Designing a minibinder against ribosomal protein bS6

Our target is bS6, a protein of the small ribosomal subunit, here from Actinomycetota. The site is a set of strands and an adjoining loop, where aliphatic and aromatic side chains lie among charged ones.

Here is the target sequence: MKRPYEVVLIIDSALDEETIKSTLDKTTDLVKAQGGLVGRVEKWGRKRFAYELKNRLEGYYAIVELDAEPEVVAELDRVLSITDEVLRHKIIRTPEPSSKQKAAAKSVSESVA

And here is our starting design, a helical minibinder of 76 residues: GEEEEEELMLQVQKQAYKMFKNDDVDSIKAIAKLAKKLPPSYRDMIYLHLQIAAEKAGKKVSDDELEELSEFLINQ

This is the structural model for those sequences.
């Protein structure tokens, strides 16, 4: 039912810090309101582009891990598409990040056991 | 560090634009080499910028085609 996703967000870095934060909070709050789970939120900060994107040469990058039903993801995609503060977004279904982390966790478990 | 990773991503963006604009096989190889130098956490950012580069180059590429290309480039 729920599936793991990552949302890559590029937020307009010309906006003040409060507006950037509230834009990120809008994303996570929408997922929670729709019954999804928000995982890790990675704030990568300002990064330059090699080309113009909506007349900007840089943006504020964030990655949001979430676990949600496909319908929640579709609504998030729609809302982000009409959010002016978001220069670009992409929602990508992640395979569980798991063979490396599972191997490490298994190794620790076997050591303790 | 972060400065090197930002420069690598700028190069990925430039090469992705060339790849779509010129159908350039050398750009494909260049992106794969750059992706190997980046931490795995950049995988989805690379995917996003492939999509943006295709749009900038005026190419219509389906989500399925972009996903296949991204997986190919990242897993080389």
């Amino acid at each position: 039912m729920k599936r793991p996703y990552e949302v890559v967000l590029i937020i307009d870095s010309a906006l003040d810090e409060e507006t950037i934060k509230s834009t990120l909070d809008k994303t996570t709050d929408l997922v929670k309101a729709q019954g999804g789970l928000v995982g890790r939120v990675e704030k990568w900060g300002r990064k330059r582009f090699a080309y113009e994107l909506k007349n900007r040469l840089e943006g504020y990058y964030a990655i949001v891990e979430l676990d949600a039903e496909p319908e929640v993801v579709a609504e998030l995609d729609r809302v982000l598409s009409i959010t002016d503060e978001v220069l670009r977004h992409k929602i990508i279904r992640t395979p569980e990040p798991s063979s490396k982390q599972k191997a490490a966790a298994k190794s620790v478990s076997e050591s303790v056991a | 560090g972060e400065e090197e990773e930002e420069e690598l991503m700028l190069q990925v963006q430039k090469q992705a634009y060339k790849m779509f604009k010129n159908d350039d096989v050398d750009s494909i190889k260049a992106i794969a080499k750059l992706a190997k130098k980046l931490p795995p956490s950049y995988r989805d950012m690379i995917y996003l910028h492939l999509q943006i580069a295709a749009e900038k180059a005026g190419k219509k590429v389906s989500d399925d085609e972009l996903e296949e290309l991204s997986e190919f480039l990242i897993n080389q």

Every complex we discuss is modelled, so each binding outcome is a prediction rather than a measurement. Each mutant is made from the best design so far, which we call the incumbent, and is compared with it.

Mutant 1. According to the structural model, E7→D/K14→M decreases binding to the target. Both positions are in the binder's first helix. Aspartate keeps the salt bridge that E7 makes with target R48, and methionine rests against target A50 just as lysine does. The contacts don't explain the loss, and the starting design remains the incumbent.

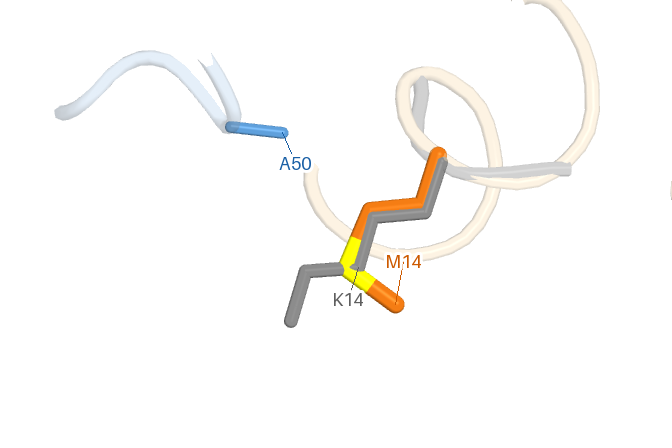
K14→M beside target A50, with the old side chain in gray, the new one in orange and the target residue in blue. Throughout, dashed lines are the polar contacts of just the one model drawn; some don't hold up in repeat predictions, and the text doesn't count them.

Mutant 2. The E7→Y/Y42→Q variant is predicted to be a far weaker binder than the incumbent. Tyrosine at 7 gives up the salt bridge to target R48 and finds no steady partner. In helix 3, glutamine at 42 still meets target W44, but without an aromatic ring. Other contacts shift too, with binder H49 losing its hydrogen bond to target Y51. We can't divide the blame between the two mutations.

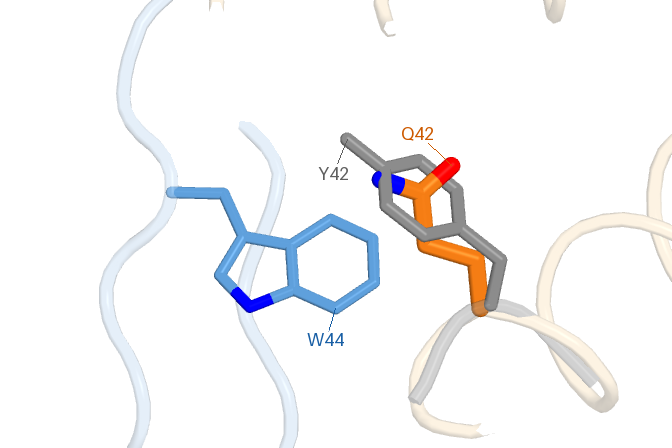
Y42→Q beside target W44.

Mutant 3. Against the target, Y42→V is expected to perform worse than the incumbent. Valine still touches target W44, but the neighboring binder S41 no longer does, and contacts rearrange along helix 3. With position 42 now changed alone, we can infer that a broad ring suits this tryptophan better than a small branched side chain.

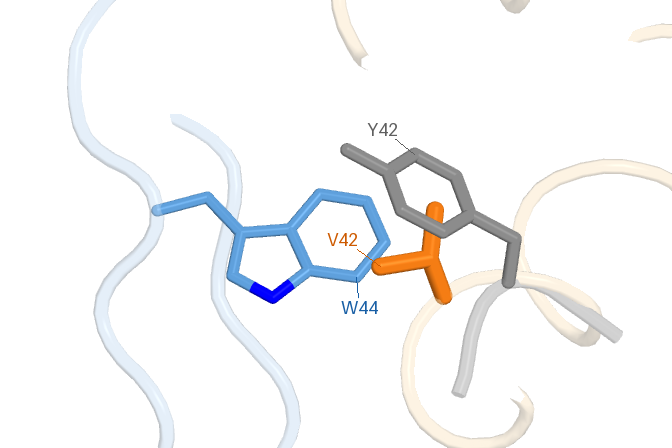
Y42→V beside target W44.

Mutant 4. In the model, E55→I sharply decreases binding. Binder E55, in helix 3, forms a salt bridge with target R88, whereas isoleucine only grazes that arginine. Binder Q51 loses its hydrogen bond to R88 as well. The likely cost is leaving a charged group without these polar partners.

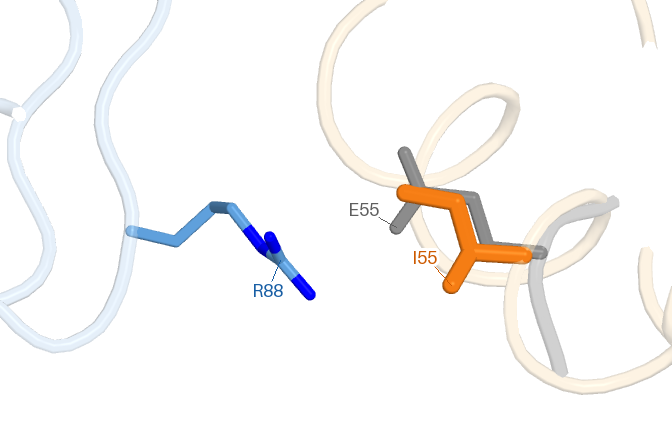
E55→I beside target R88.

Mutant 5. The Y42→Q/H49→I variant is a much weaker binder than the incumbent in the prediction. Binder H49, in helix 3, hydrogen-bonds to target Y51 and Y61. Isoleucine's side chain can make neither bond and hardly reaches Y51, while glutamine at 42 stays against target W44. Losing the histidine plausibly hurts, but Y42→Q also appears in another badly performing pair, so we can't single out either mutation.

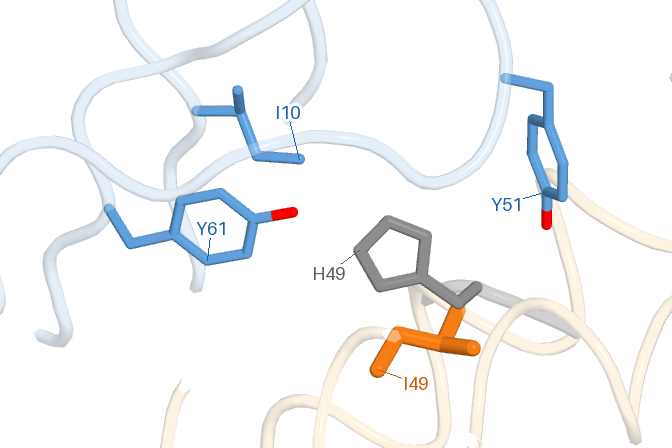
H49→I with target I10, Y51 and Y61.

Mutant 6. Q13→L is predicted to perform far worse than the incumbent. Binder Q13, in helix 1, lies against target A50 and Y51 and hydrogen-bonds to the backbone of A50. Leucine is similar in size but has no amide to offer. That bond may help anchor the helix, though the mutant can't be placed reliably on the target, so we have no new contacts to inspect.

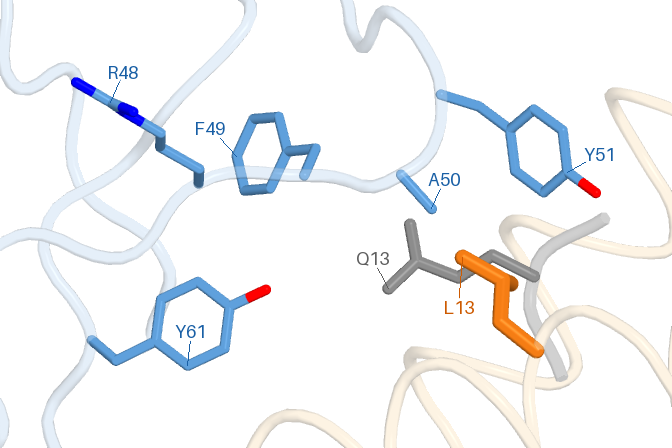
Q13→L with target R48, F49, A50, Y51 and Y61.

Mutant 7. According to the model, Q51→E increases binding. The glutamine, in helix 3, touches target R88 and K90 and hydrogen-bonds to the arginine. Glutamate has nearly the same shape but adds a negative charge, and it forms salt bridges with both. That charge match probably explains the gain, and this mutant becomes the incumbent.

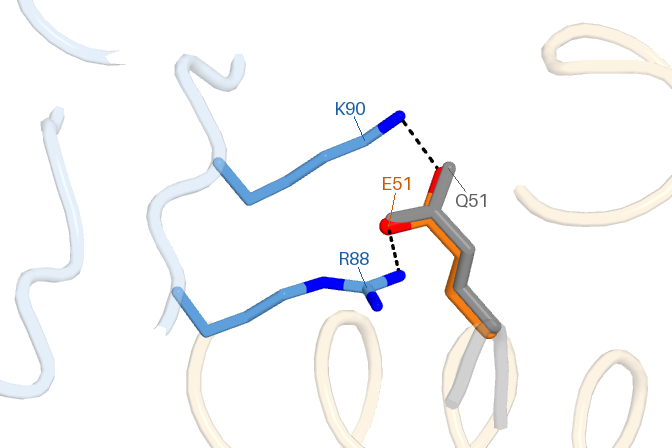
Q51→E with target R88 and K90.

Mutant 8. The E2→L/E6→M variant is computed to be a far weaker binder than the incumbent. At the start of helix 1, position 2 only brushes target K47 with either side chain. Binder E6 holds target R48 through both a salt bridge and a hydrogen bond to its backbone; methionine loses both, keeping only the contact with K47. Position 6 is the likelier cause, although this pair doesn't isolate it.

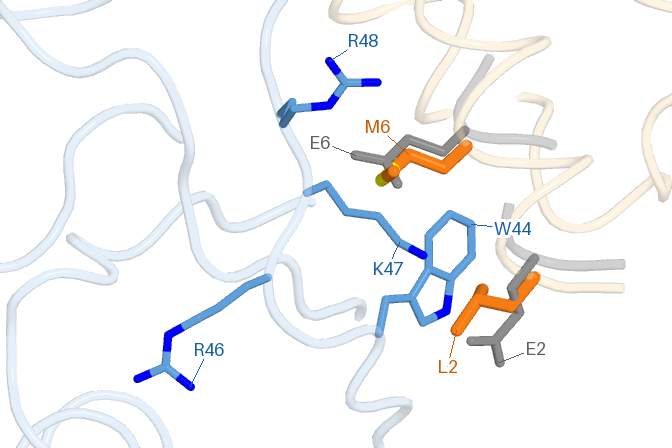
E2→L/E6→M with target W44, R46, K47 and R48.

Mutant 9. Against the target, E6→P is expected to perform worse than the incumbent. Again the bonds to target R48 disappear, and proline scarcely meets target K47. Proline can also disturb a helix, but both replacements at this position remove the carboxylate, which suggests that the acid matters.

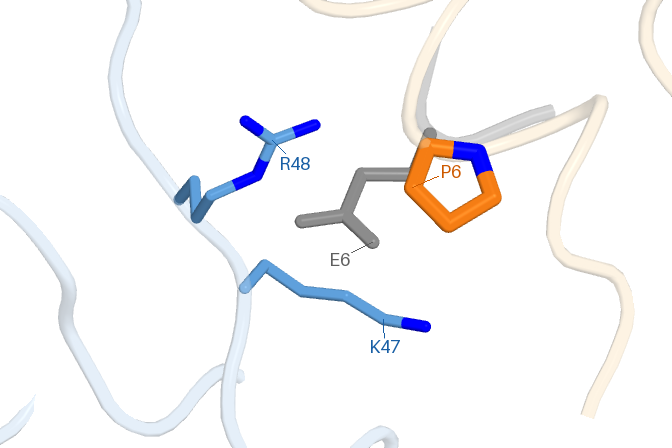
E6→P with target K47 and R48.

Mutant 10. In the model, D44→W leaves binding about the same. Binder D44, in helix 3, touches target I92 and sits close to the like charge of target E6. Tryptophan removes that repulsion and reaches target V8, W44, Y61 and I63, but binder L48 loses contact with target V8 and K90. The gains and losses may cancel. The incumbent keeps its aspartate.

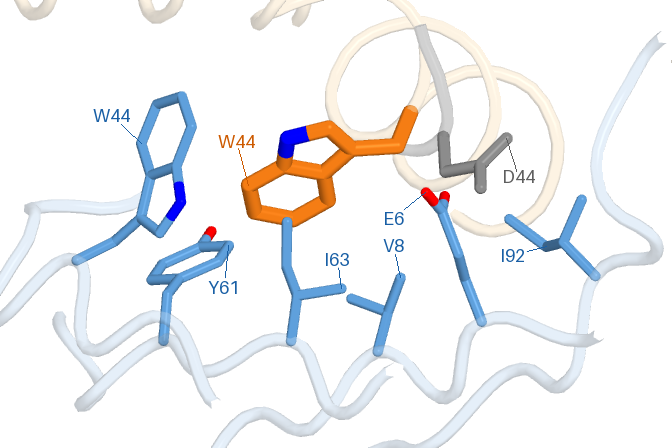
Binder D44→W with target E6, V8, W44, Y61, I63 and I92.

Mutant 11. The L10→E variant is predicted to be a weaker binder than the incumbent. From helix 1, leucine spreads across target R48, F49 and A50. Glutamate gains a salt bridge to R48 but lets go of the other two. Apparently another charge pair here doesn't repay the loss of nonpolar contact with the loop.

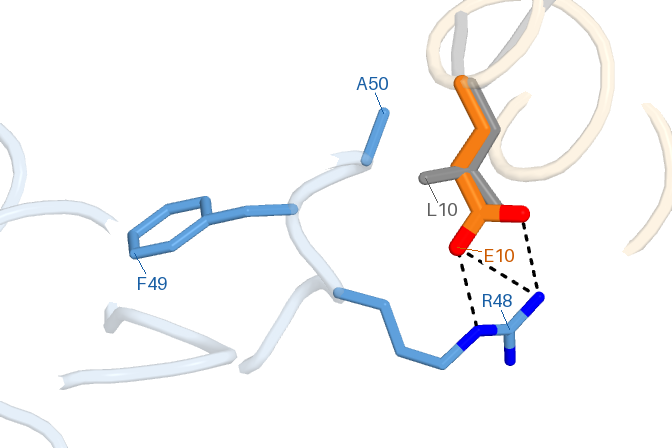
L10→E with target R48, F49 and A50.

Mutant 12. Q13→H performs far worse than the incumbent in the prediction. Histidine still touches target A50, but the hydrogen bond to its backbone is gone, and binder K14 slips off A50 too. Taken with the leucine result, this suggests that polarity alone isn't enough, and that the site favors the reach and geometry of glutamine's amide.

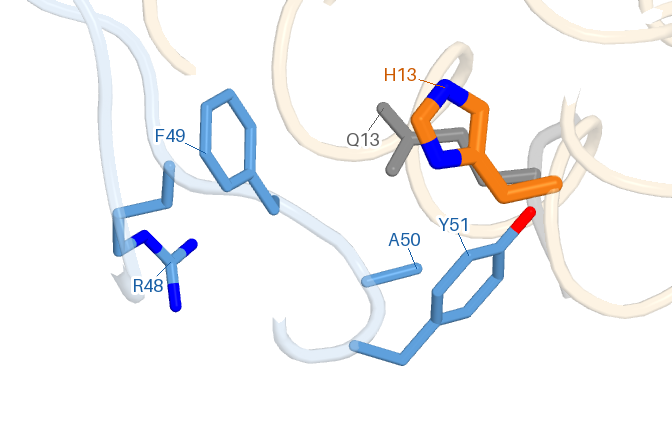
Q13→H with target R48, F49, A50 and Y51.

Mutant 13. According to the structural model, Y47→Q increases binding. This helix 3 position lies against target K90 and I92 both before and after, and binder M45 picks up a contact with target I63. Perhaps the slimmer side chain lets the helix settle more snugly, though its own contacts give no clear reason. We carry Y47→Q forward alongside Q51→E.

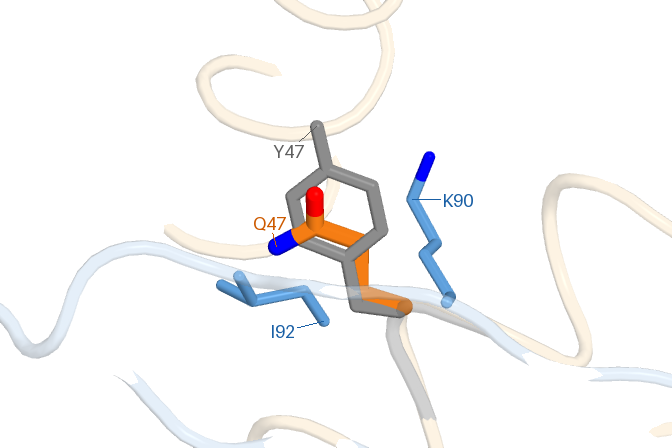
Y47→Q with target K90 and I92, the old binder superimposed on the new pose.

Mutant 14. The E51→Y/D64→N variant is expected to be a weaker binder than the incumbent. Tyrosine forfeits the salt bridges to target R88 and K90 and only skims the lysine. Binder Q47 also parts from K90, and binder L48 from R88. Position 64, in helix 4, has no lasting target contact either way, so the lost charge at 51 is our main suspect, though it isn't tested alone here.

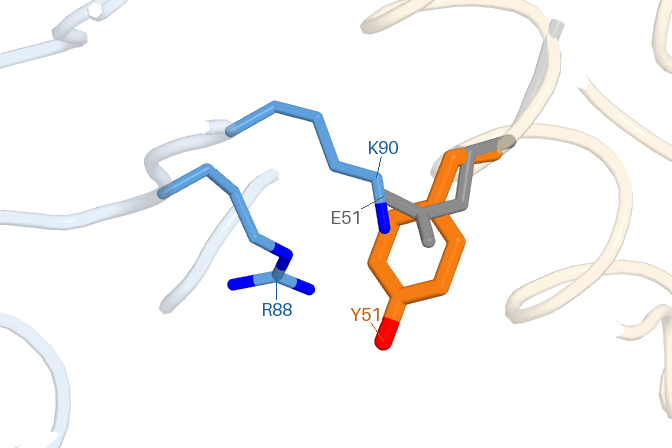
E51→Y with target R88 and K90.

Mutant 15. Against the target, M45→I/E68→Q is predicted to perform better than the incumbent. In helix 3, isoleucine keeps methionine's contacts with target W44, Y61 and I63 but drops V8, while binder S41 gains contact with W44. Position 68, in helix 4, has no steady partner on the target before or after. A less flexible side chain at 45 may suit this hydrophobic patch, but the charge change at 68 could also contribute. Both mutations join the incumbent.

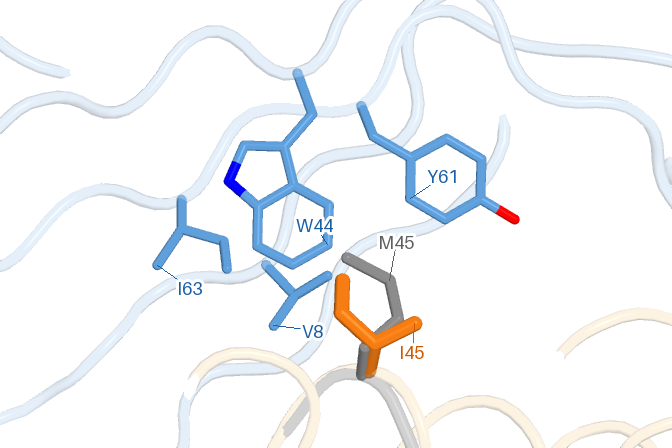
M45→I with target V8, W44, Y61 and I63.

Mutant 16. In the model, D44→V decreases binding. Valine no longer meets target E6, and instead touches target V8 and I63 as well as I92. Meanwhile, binder Q47 loses I92, and binder E51 sits less closely against target K90. Disturbing these neighbors may outweigh any relief of charge repulsion.

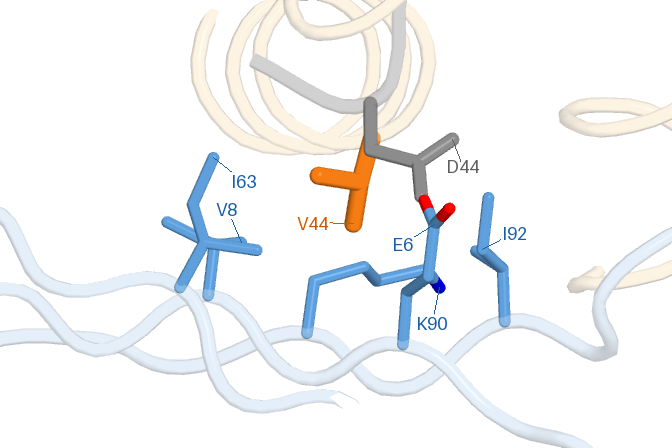
D44→V with target E6, V8, I63, K90 and I92.

Mutant 17. The I74→A variant is essentially no different from the incumbent in predicted binding. Neither side chain at this helix 4 position makes a persistent contact with the target, which fits the lack of effect. The incumbent retains isoleucine.

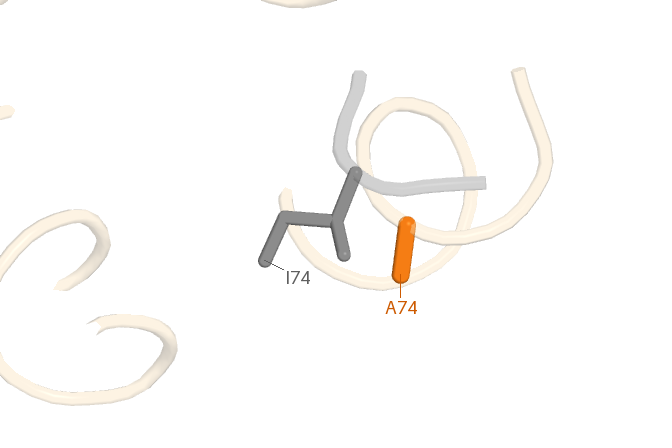
I74→A, with no target residue near enough to draw.

Mutant 18. D44→T is expected to perform worse than the incumbent. Threonine replaces the like-charge pairing with a hydrogen bond to target E6, keeps target I92 and adds target V8. Binder I52 also gains contact with target Y51. All of that looks favorable, so the contacts don't account for the result, and aspartate stays.

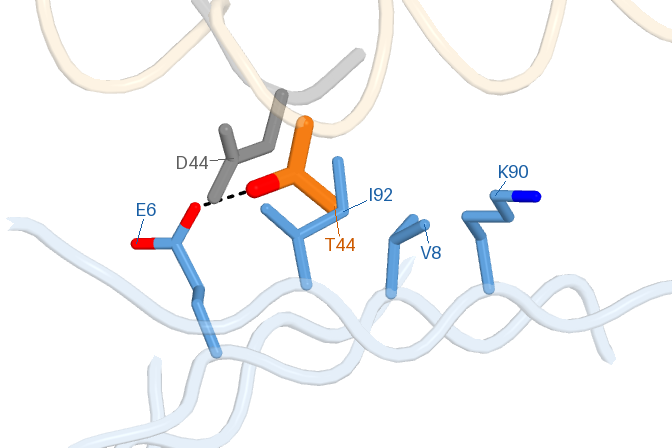
D44→T with target E6, V8, K90 and I92.

Our best design overall is therefore mutant 15, which carries M45→I/Y47→Q/Q51→E/E68→Q. It is predicted to bind far better than the starting design, and its interface is modelled with confidence.

Here is its sequence: GEEEEEELMLQVQKQAYKMFKNDDVDSIKAIAKLAKKLPPSYRDIIQLHLEIAAEKAGKKVSDDELEQLSEFLINQ

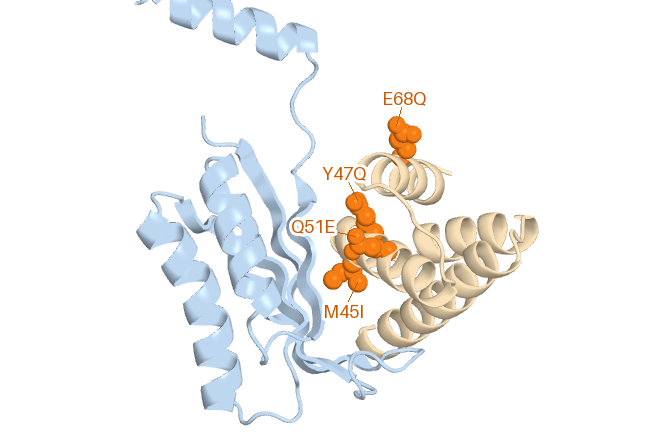
The whole final complex, with the target in pale blue, the binder in pale orange and the side chains that differ from the start as orange spheres.

So what does this target want from a binder? The predictions favor an interface carried by helices 1 and 3. On helix 1, they favor an acid at 6 for target R48, a nonpolar side chain at 10 across target R48, F49 and A50, and glutamine at 13 to bond with the backbone of A50.

On helix 3, they favor glutamate at 51 for target R88 and K90, glutamate at 55 for R88, an aromatic ring at 42 against target W44, and glutamine over tyrosine at 47. The best design also puts isoleucine at 45 on the hydrophobic patch and histidine at 49 against target Y61, though those positions change only in paired mutations. Binder L48 and I52 add nonpolar contact, and binder D63 in helix 4 pairs with target K90, but none of these is tested.

The predictions argue against trading the key acids or Q13 for hydrophobic side chains, and against putting an acid at 10. They also caution us against repairing an apparent flaw by eye: binder D44 sits beside a like charge, yet tryptophan only matches it in predicted binding, and valine and threonine fall short.